Biochemist: How does a binder grip a helical surface rich in glycine and alanine, with so few side chains to hold and charged residues scattered among them? That is the problem posed by this MarR family DNA-binding transcriptional regulator from Actinomycetes.

The target sequence is: MMGPRATAAHLEAQALAMREHNAYVVLLQDAIARSAGLNGVDLQVVGVLMASGARTPGDLAAEVGVSAGGAITALVDRLERAGYVTRRRDDADRRRVLVEAVPERVLAEVGPVYGRLAARWGAYLETLSDDQVELLTTALATATAINRDEVARLRASR

The starting minibinder, of 94 residues, is: MLSKKKKKKIESLVEIATALIKKAAKKKDYDLAGEVVKYVFKTVVKNRFDPKELAKEFRKKLKEDDDISPSVYIVILFIIYIILIVFNNGGNSQ

Co-folded model of the target and the binder:
């Protein structure tokens, strides 16, 4: 009895589920940051360093959208004091400083969180057929692509 | 060249972690799954394991072990993903 279109009730349920999930993704990131003694921008900088390796403070400022002067310096000082990053001199230009993450410190804070989430999500996926997993995968990939395009649009419109 | 001792330690870590993740999944003990993931990452850092070799050993385990549930599979994929993205790229002296 399924037509090619979802019913209004199903569309409303899907919209609500998506909005609630998006809200809790944001809340989760904030909760992780606070549990580590960090704010959201601090966690973003740590994430960049974990993914890309050592960066200059100027590169970090540009990446996370803070001013290159005192704001990024204070941020890096705070992270170094908390043990999440270290500084070293750039071999290619001895006047430049590179900031790098301390992986053990970072992963001790977030590893258990994502391990619990992965295990719970895996348990849910166990209840689904292969076709249902495929549909779920396509839906998430589509949502990601939509968000990625809008991020690019918004960053370009300034 | 990977030392024989480090290779044995990698194999042991993979066997121990996988067994514990299986136990966690069977008992729906998600806190244990989180603690095992933490243990793996701390062990990688402490022993300076080659992330590519550790990921290879986990992938081998996923292929050869007939008793891997979807829950266990997803946790191990997460471990592989983080090892390769964080430790391989974040070698700091790229």
């Amino acid at each position: 009895m399924m037509g090619p279109r979802a019913t209004a009730a199903h569309l409303e349920a899907q919209a609500l589920a998506m909005r609630e999930h998006n809200a809790y993704v944001v809340l989760l990131q904030d909760a992780i940051a606070r549990s580590a003694g960090l704010n959201g921008v601090d966690l973003q900088v740590v994430g960049v360093l974990m993914a890309s390796g050592a960066r200059t403070p100027g590169d970090l400022a540009a990446e996370v959208g803070v001013s290159a002067g005192g704001a990024i310096t204070a941020l890096v000082d705070r992270l170094e004091r908390a043990g999440y990053v270290t500084r070293r001199r750039d071999d290619a230009d001895r006047r430049r400083v590179l900031v790098e993450a301390v992986p053990e410190r970072v992963l001790a804070e977030v590893g258990p969180v994502y391990g619990r989430l992965a295990a719970r999500w895996g348990a849910y996926l166990e209840t689904l057929s292969d076709d249902q997993v495929e549909l779920l995968t396509t839906a998430l990939a589509t949502a990601t692509a939509i968000n990625r395009d809008e991020v690019a649009r918004l960053r370009a419109s300034r | 060249m990977l030392s024989k001792k480090k290779k044995k330690k990698i194999e042991s870590l993979v066997e121990i972690a996988t067994a514990l993740i299986k136990k966690a999944a069977k008992k729906k003990d998600y806190d244990l799954a989180g603690e095992v993931v933490k243990y793996v990452f701390k062990t990688v850092v402490k022993n300076r394991f080659d992330p590519k070799e550790l990921a290879k050993e986990f992938r081998k385990k996923l292929k050869e072990d007939d008793d891997i549930s979807p829950s266990v599979y997803i946790v191990i994929l997460f471990i592989i993903y983080i090892i390769l993205i964080v430790f391989n790229n974040g070698g700091n002296s790229q």

Structural biologist: All the structures and binding outcomes we discuss are computed predictions rather than measurements. The binder starts with helices 2 and 4 against the target, mostly along its stretch from E104 to E126. Each round alters the best design so far, called the template.

Biochemist: What does F58L do, in binder helix 3?

Structural biologist: It is predicted to be tolerated, ranking about the same, so the template stays. Neither phenylalanine nor leucine makes steady contact with the target, and both are hydrophobic.

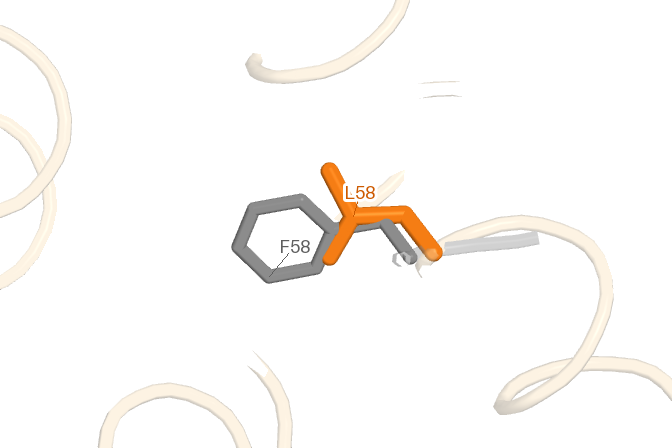
Binder substitution F58L, with the old side chain gray and the new orange; target residues, blue in close-ups, are too distant to appear here. Dashes in these pictures mark polar contacts in a single prediction; some don't hold up in repeat predictions, and the text doesn't count them.

Biochemist: And I85R, in helix 4?

Structural biologist: The predicted effect is neutral, and it is not kept. Isoleucine only grazes target M50, and arginine grazes M50 and A51. Such a peripheral position may leave room for a charge.

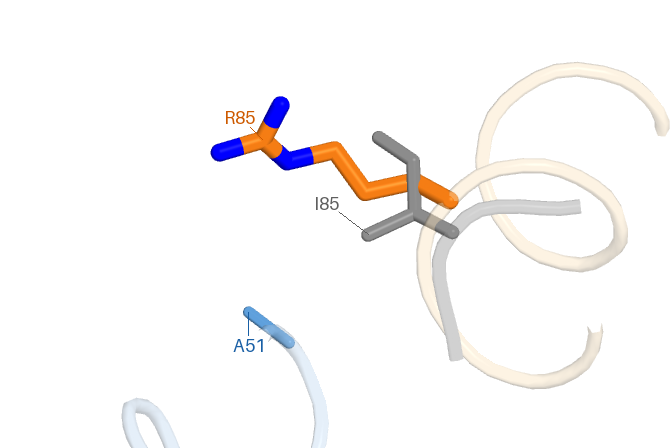
Binder substitution I85R beside target A51.

Biochemist: What about L77E, in the same helix?

Structural biologist: It ranks higher and becomes the template. Neither residue has a steady target contact, so the interface doesn't explain the gain. Glutamate might suit the lysine-rich binder itself, but that is conjecture.

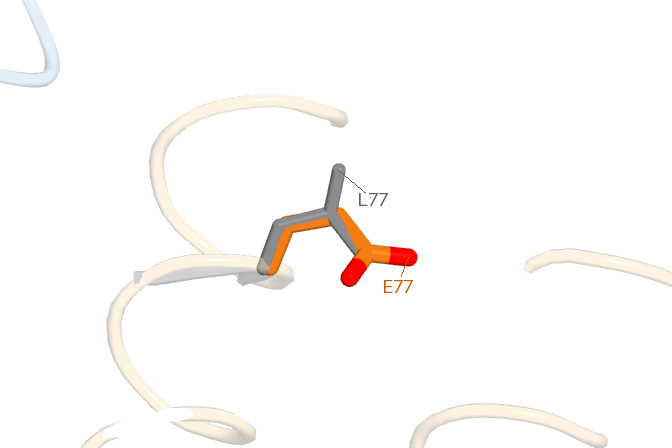
Binder substitution L77E, with no target residue near enough to draw.

Biochemist: How does S71T fare, near the start of helix 4?

Structural biologist: The predicted effect is positive, and it is carried forward. Serine rests against target G122. Threonine meets target A119, hydrogen-bonds to the backbone of A123, and bonds to E126 through both its side chain and backbone. Its extra methyl may help seat this end of the helix, though the contacts alone can't say which interaction matters.

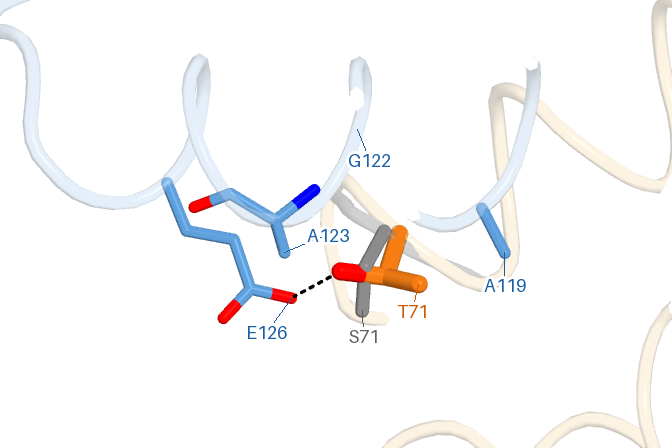
Binder substitution S71T among target A119, G122, A123 and E126.

Biochemist: Suppose G34A and K38S in helix 2 come with T71S and F87Y in helix 4?

Structural biologist: That design ranks lower and is dropped. Binder A34 gains firmer contact with target P112 and R116, but the short S38 loses target A108 and only brushes P112. Binder S71 gives up the threonine's hydrogen bonds, while Y87 loosens from target P103 and L107. Undoing the previous gain plausibly contributes, but no substitution is isolated here.

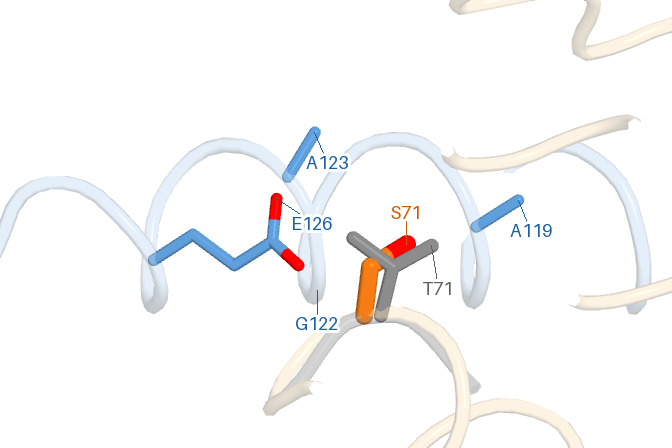
Binder substitution T71S with target A119, G122, A123 and E126.

Biochemist: What of S69G, in the loop before helix 4, with P70A, F78H and I85M?

Structural biologist: They rank level with the template, which stands. Glycine loses the serine's hydrogen bond to target E126, histidine loses the phenylalanine's contact with target Y114, and methionine leaves target A51. Meanwhile binder A70 adds target L125, and binder F41 meets target G111, so gains may offset losses.

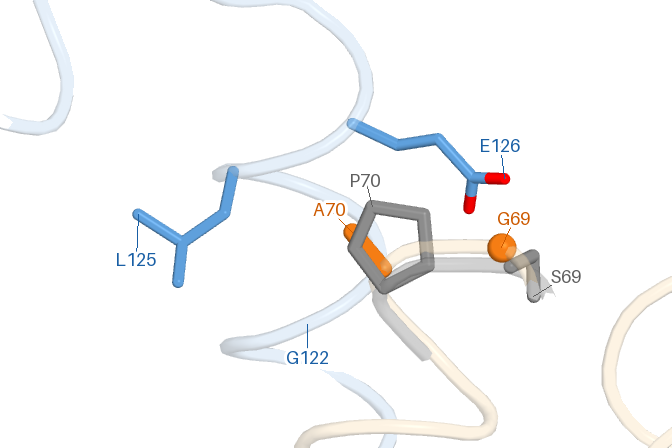
Binder substitutions P70A and S69G near target G122, L125 and E126.

Biochemist: And P70K together with F87M?

Structural biologist: The pair is predicted to be tolerated, without displacing the template. Lysine adds hydrogen bonds to the backbone of target L125 and L128, and its own backbone bonds to E126. Methionine keeps target L107 but loses P103. Extra hydrogen bonds need not yield a better design.

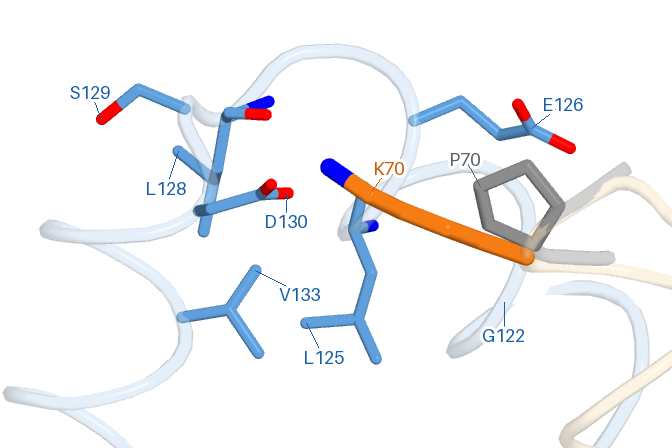
Binder substitution P70K with nearby target residues, including L125, E126 and L128.

Biochemist: What happens with F78I alone?

Structural biologist: The ranking hardly moves, so the template is unchanged. Isoleucine still lies against target A118 but no longer reaches Y114, and binder I85 loses target A51. The aromatic ring therefore seems dispensable.

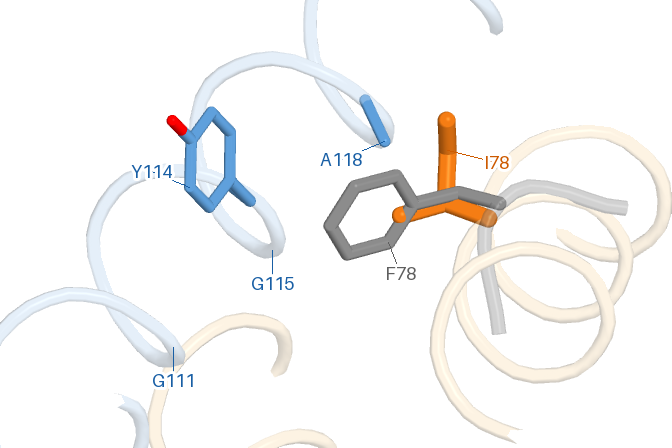
Binder substitution F78I facing target G111, Y114, G115 and A118.

Biochemist: How about S69T with F78T?

Structural biologist: This pair is superior by the score, and both enter the template. Binder T69 preserves the hydrogen bond to target E126. The smaller T78 keeps target A118 and gives up Y114, which binder I82 now contacts. Binder F41 gains target G111, although binder D31 loses its salt bridge to target R116 and binder I85 leaves target A51. The helices may be settling differently against this flat surface, but neither threonine can take sole credit.

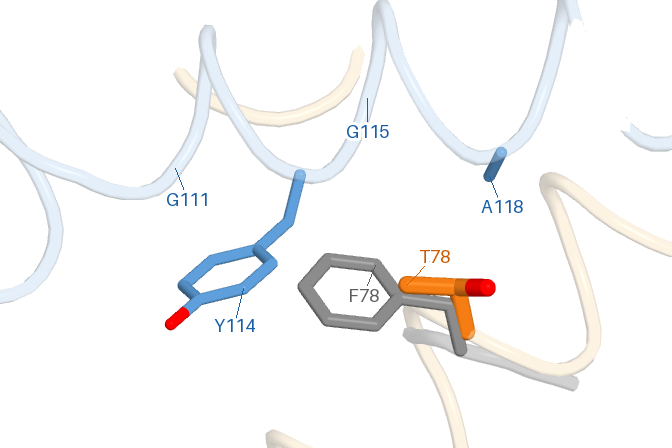
Binder substitution F78T facing target G111, Y114, G115 and A118.

Biochemist: What follows from Y30V, G34L and V37S in helix 2, plus T69I?

Structural biologist: They are predicted to be severely damaging and are discarded. The binder can no longer be placed reliably, so only the old contacts can guide us. Binder Y30 covers target A119, R120 and A123, binder V37 lies over target G111 and G115, and binder G34 sits close to that same helix. I infer that valine and serine remove packing, leucine may crowd the gap, and isoleucine cannot replace the hydrogen bond to target E126. Their separate shares are unknown.

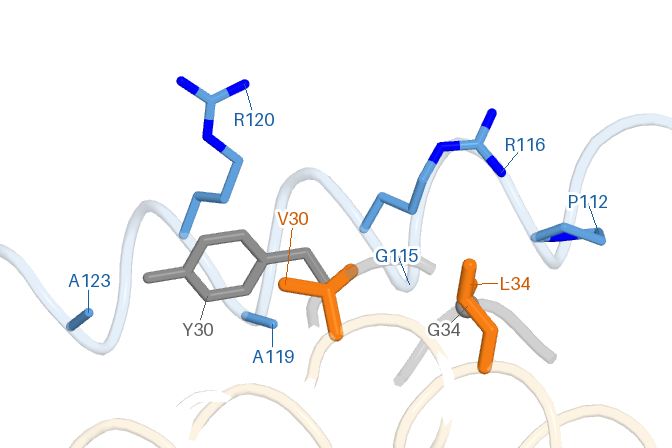
Binder substitutions G34L and Y30V opposite target P112, G115, R116, A119, R120 and A123.

Biochemist: And K42E in helix 2, with I74Q, V86Y and F87M in helix 4?

Structural biologist: The set is predicted to be advantageous and becomes the template. Where valine touches target M50 and L107, tyrosine spreads across P103, E104 and L107 and hydrogen-bonds to E104. A ring tipped with a hydroxyl plausibly suits that mixed nonpolar and acidic patch. Binder Q74 retains target A118, G122 and L125, binder E42 just skims target A108, and position 87 has no steady contact before or after. Elsewhere, binder F41 shifts from target G111 to E104 and A108, and binder T78 from target A118 to Y114. The gain belongs to the group.

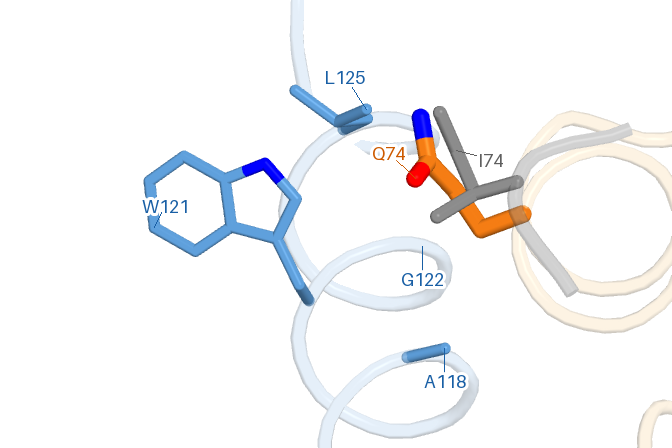
Binder substitution I74Q beside target A118, W121, G122 and L125.

Biochemist: What about M1S, at the binder's amino terminus, with I82M in helix 4?

Structural biologist: The predicted effect is negative, so neither is kept. Position 1 has no steady target contact either way. Methionine at 82 adds target Y114 to the isoleucine's L107 and G111, but binder F41 and Y86 lose packing against target E104, and binder I85 loses target L107. The longer side chain may unsettle its neighbours, though it isn't tested alone.

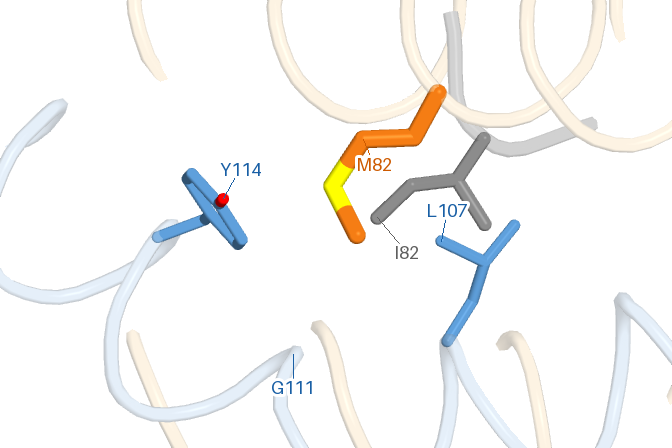
Binder substitution I82M against target L107, G111 and Y114.

Biochemist: What does T71A do by itself?

Structural biologist: It ranks about the same, and the template keeps threonine. Alanine loses contact with target A119 and the side-chain hydrogen bonds to A123 and E126, yet still rests on G122 and bonds to E126 through its backbone. So the hydroxyl seems unnecessary in this template. Threonine's earlier advantage may lie in positioning the backbone, since serine lacks that backbone bond.

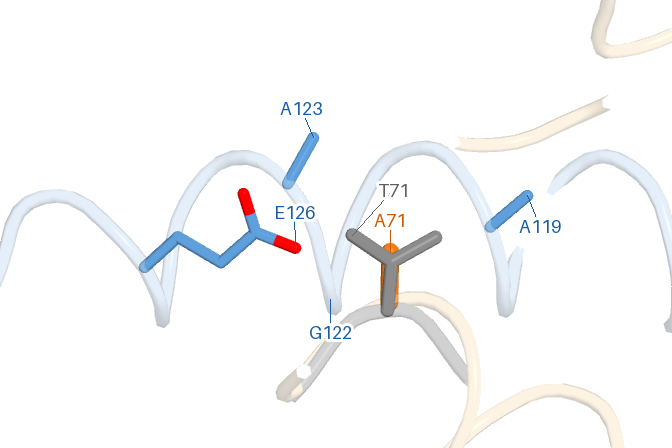
Binder substitution T71A among target A119, G122, A123 and E126.

Biochemist: And Y86F by itself?

Structural biologist: It is inferior by the score, so tyrosine stays. Without the hydroxyl, the hydrogen bond to target E104 disappears and the ring moves from P103, E104 and L107 to M50. Binder F41 loses target E104 and A108, and binder I85 loses target L107. Some earlier contacts return, including the salt bridge from binder D31 to target R116, without making up the difference. This single change suggests that the hydroxyl holds the ring, and its neighbours, in place.

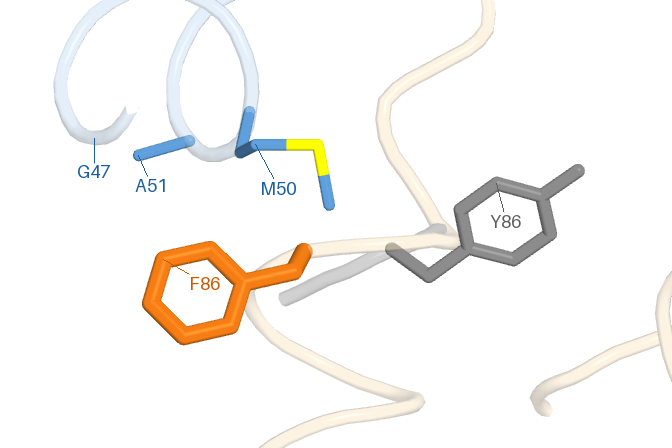
Binder substitution Y86F, with the old binder laid onto the new pose, near target G47, M50 and A51.

Biochemist: How does V45G, in helix 2, fare alongside T71A?

Structural biologist: The pair ranks worse, and the template holds. Valine sits against target E104, which glycine scarcely reaches, while alanine again sheds the threonine's side-chain hydrogen bonds. Despite some new contacts elsewhere, binder F41, P70 and I85 lose target E104, L125 and L107, respectively. Since T71A alone is tolerated, V45G is the likelier cause, perhaps through lost packing or a less stable helix.

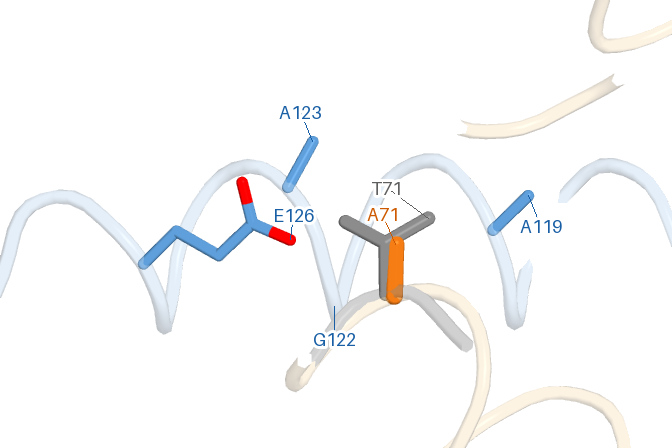
Binder substitution T71A beside target A119, G122, A123 and E126.

Biochemist: Which design is best overall?

Structural biologist: The template from round eleven, which ranks far better than the start and has a confidently predicted interface. It carries K42E, S69T, S71T, I74Q, L77E, F78T, V86Y and F87M.

Its sequence is: MLSKKKKKKIESLVEIATALIKKAAKKKDYDLAGEVVKYVFETVVKNRFDPKELAKEFRKKLKEDDDITPTVYQVIETIIYIILIYMNNGGNSQ

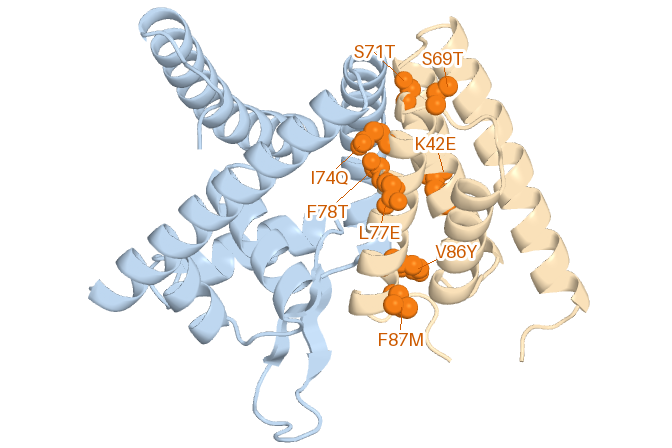
The whole final complex, with the target pale blue, the binder pale orange and side chains that differ from the start as orange spheres.

Biochemist: So what does this target want from a binder?

Structural biologist: The predictions favor close packing along the target's glycine- and alanine-rich face, with hydrogen bonds to the glutamate at each end. At target E104, they favor tyrosine at binder position 86, supported by F41 and V45, with binder I82 and I85 against target L107. At target E126, the favored design has threonines at binder positions 69 and 71, though alanine also serves at 71. Between those ends, binder Y30, V37, K38, Q74 and V75 supply packing, and position 78 needs no ring. Away from the interface, glutamate is preferred to leucine at 77.

The predictions argue against removing the hydroxyl at 86 or using serine at 71. Less certainly, because these come in combinations, they disfavor glycine at 45, methionine at 82, and shrinking Y30 and V37 while enlarging G34 and making position 69 nonpolar.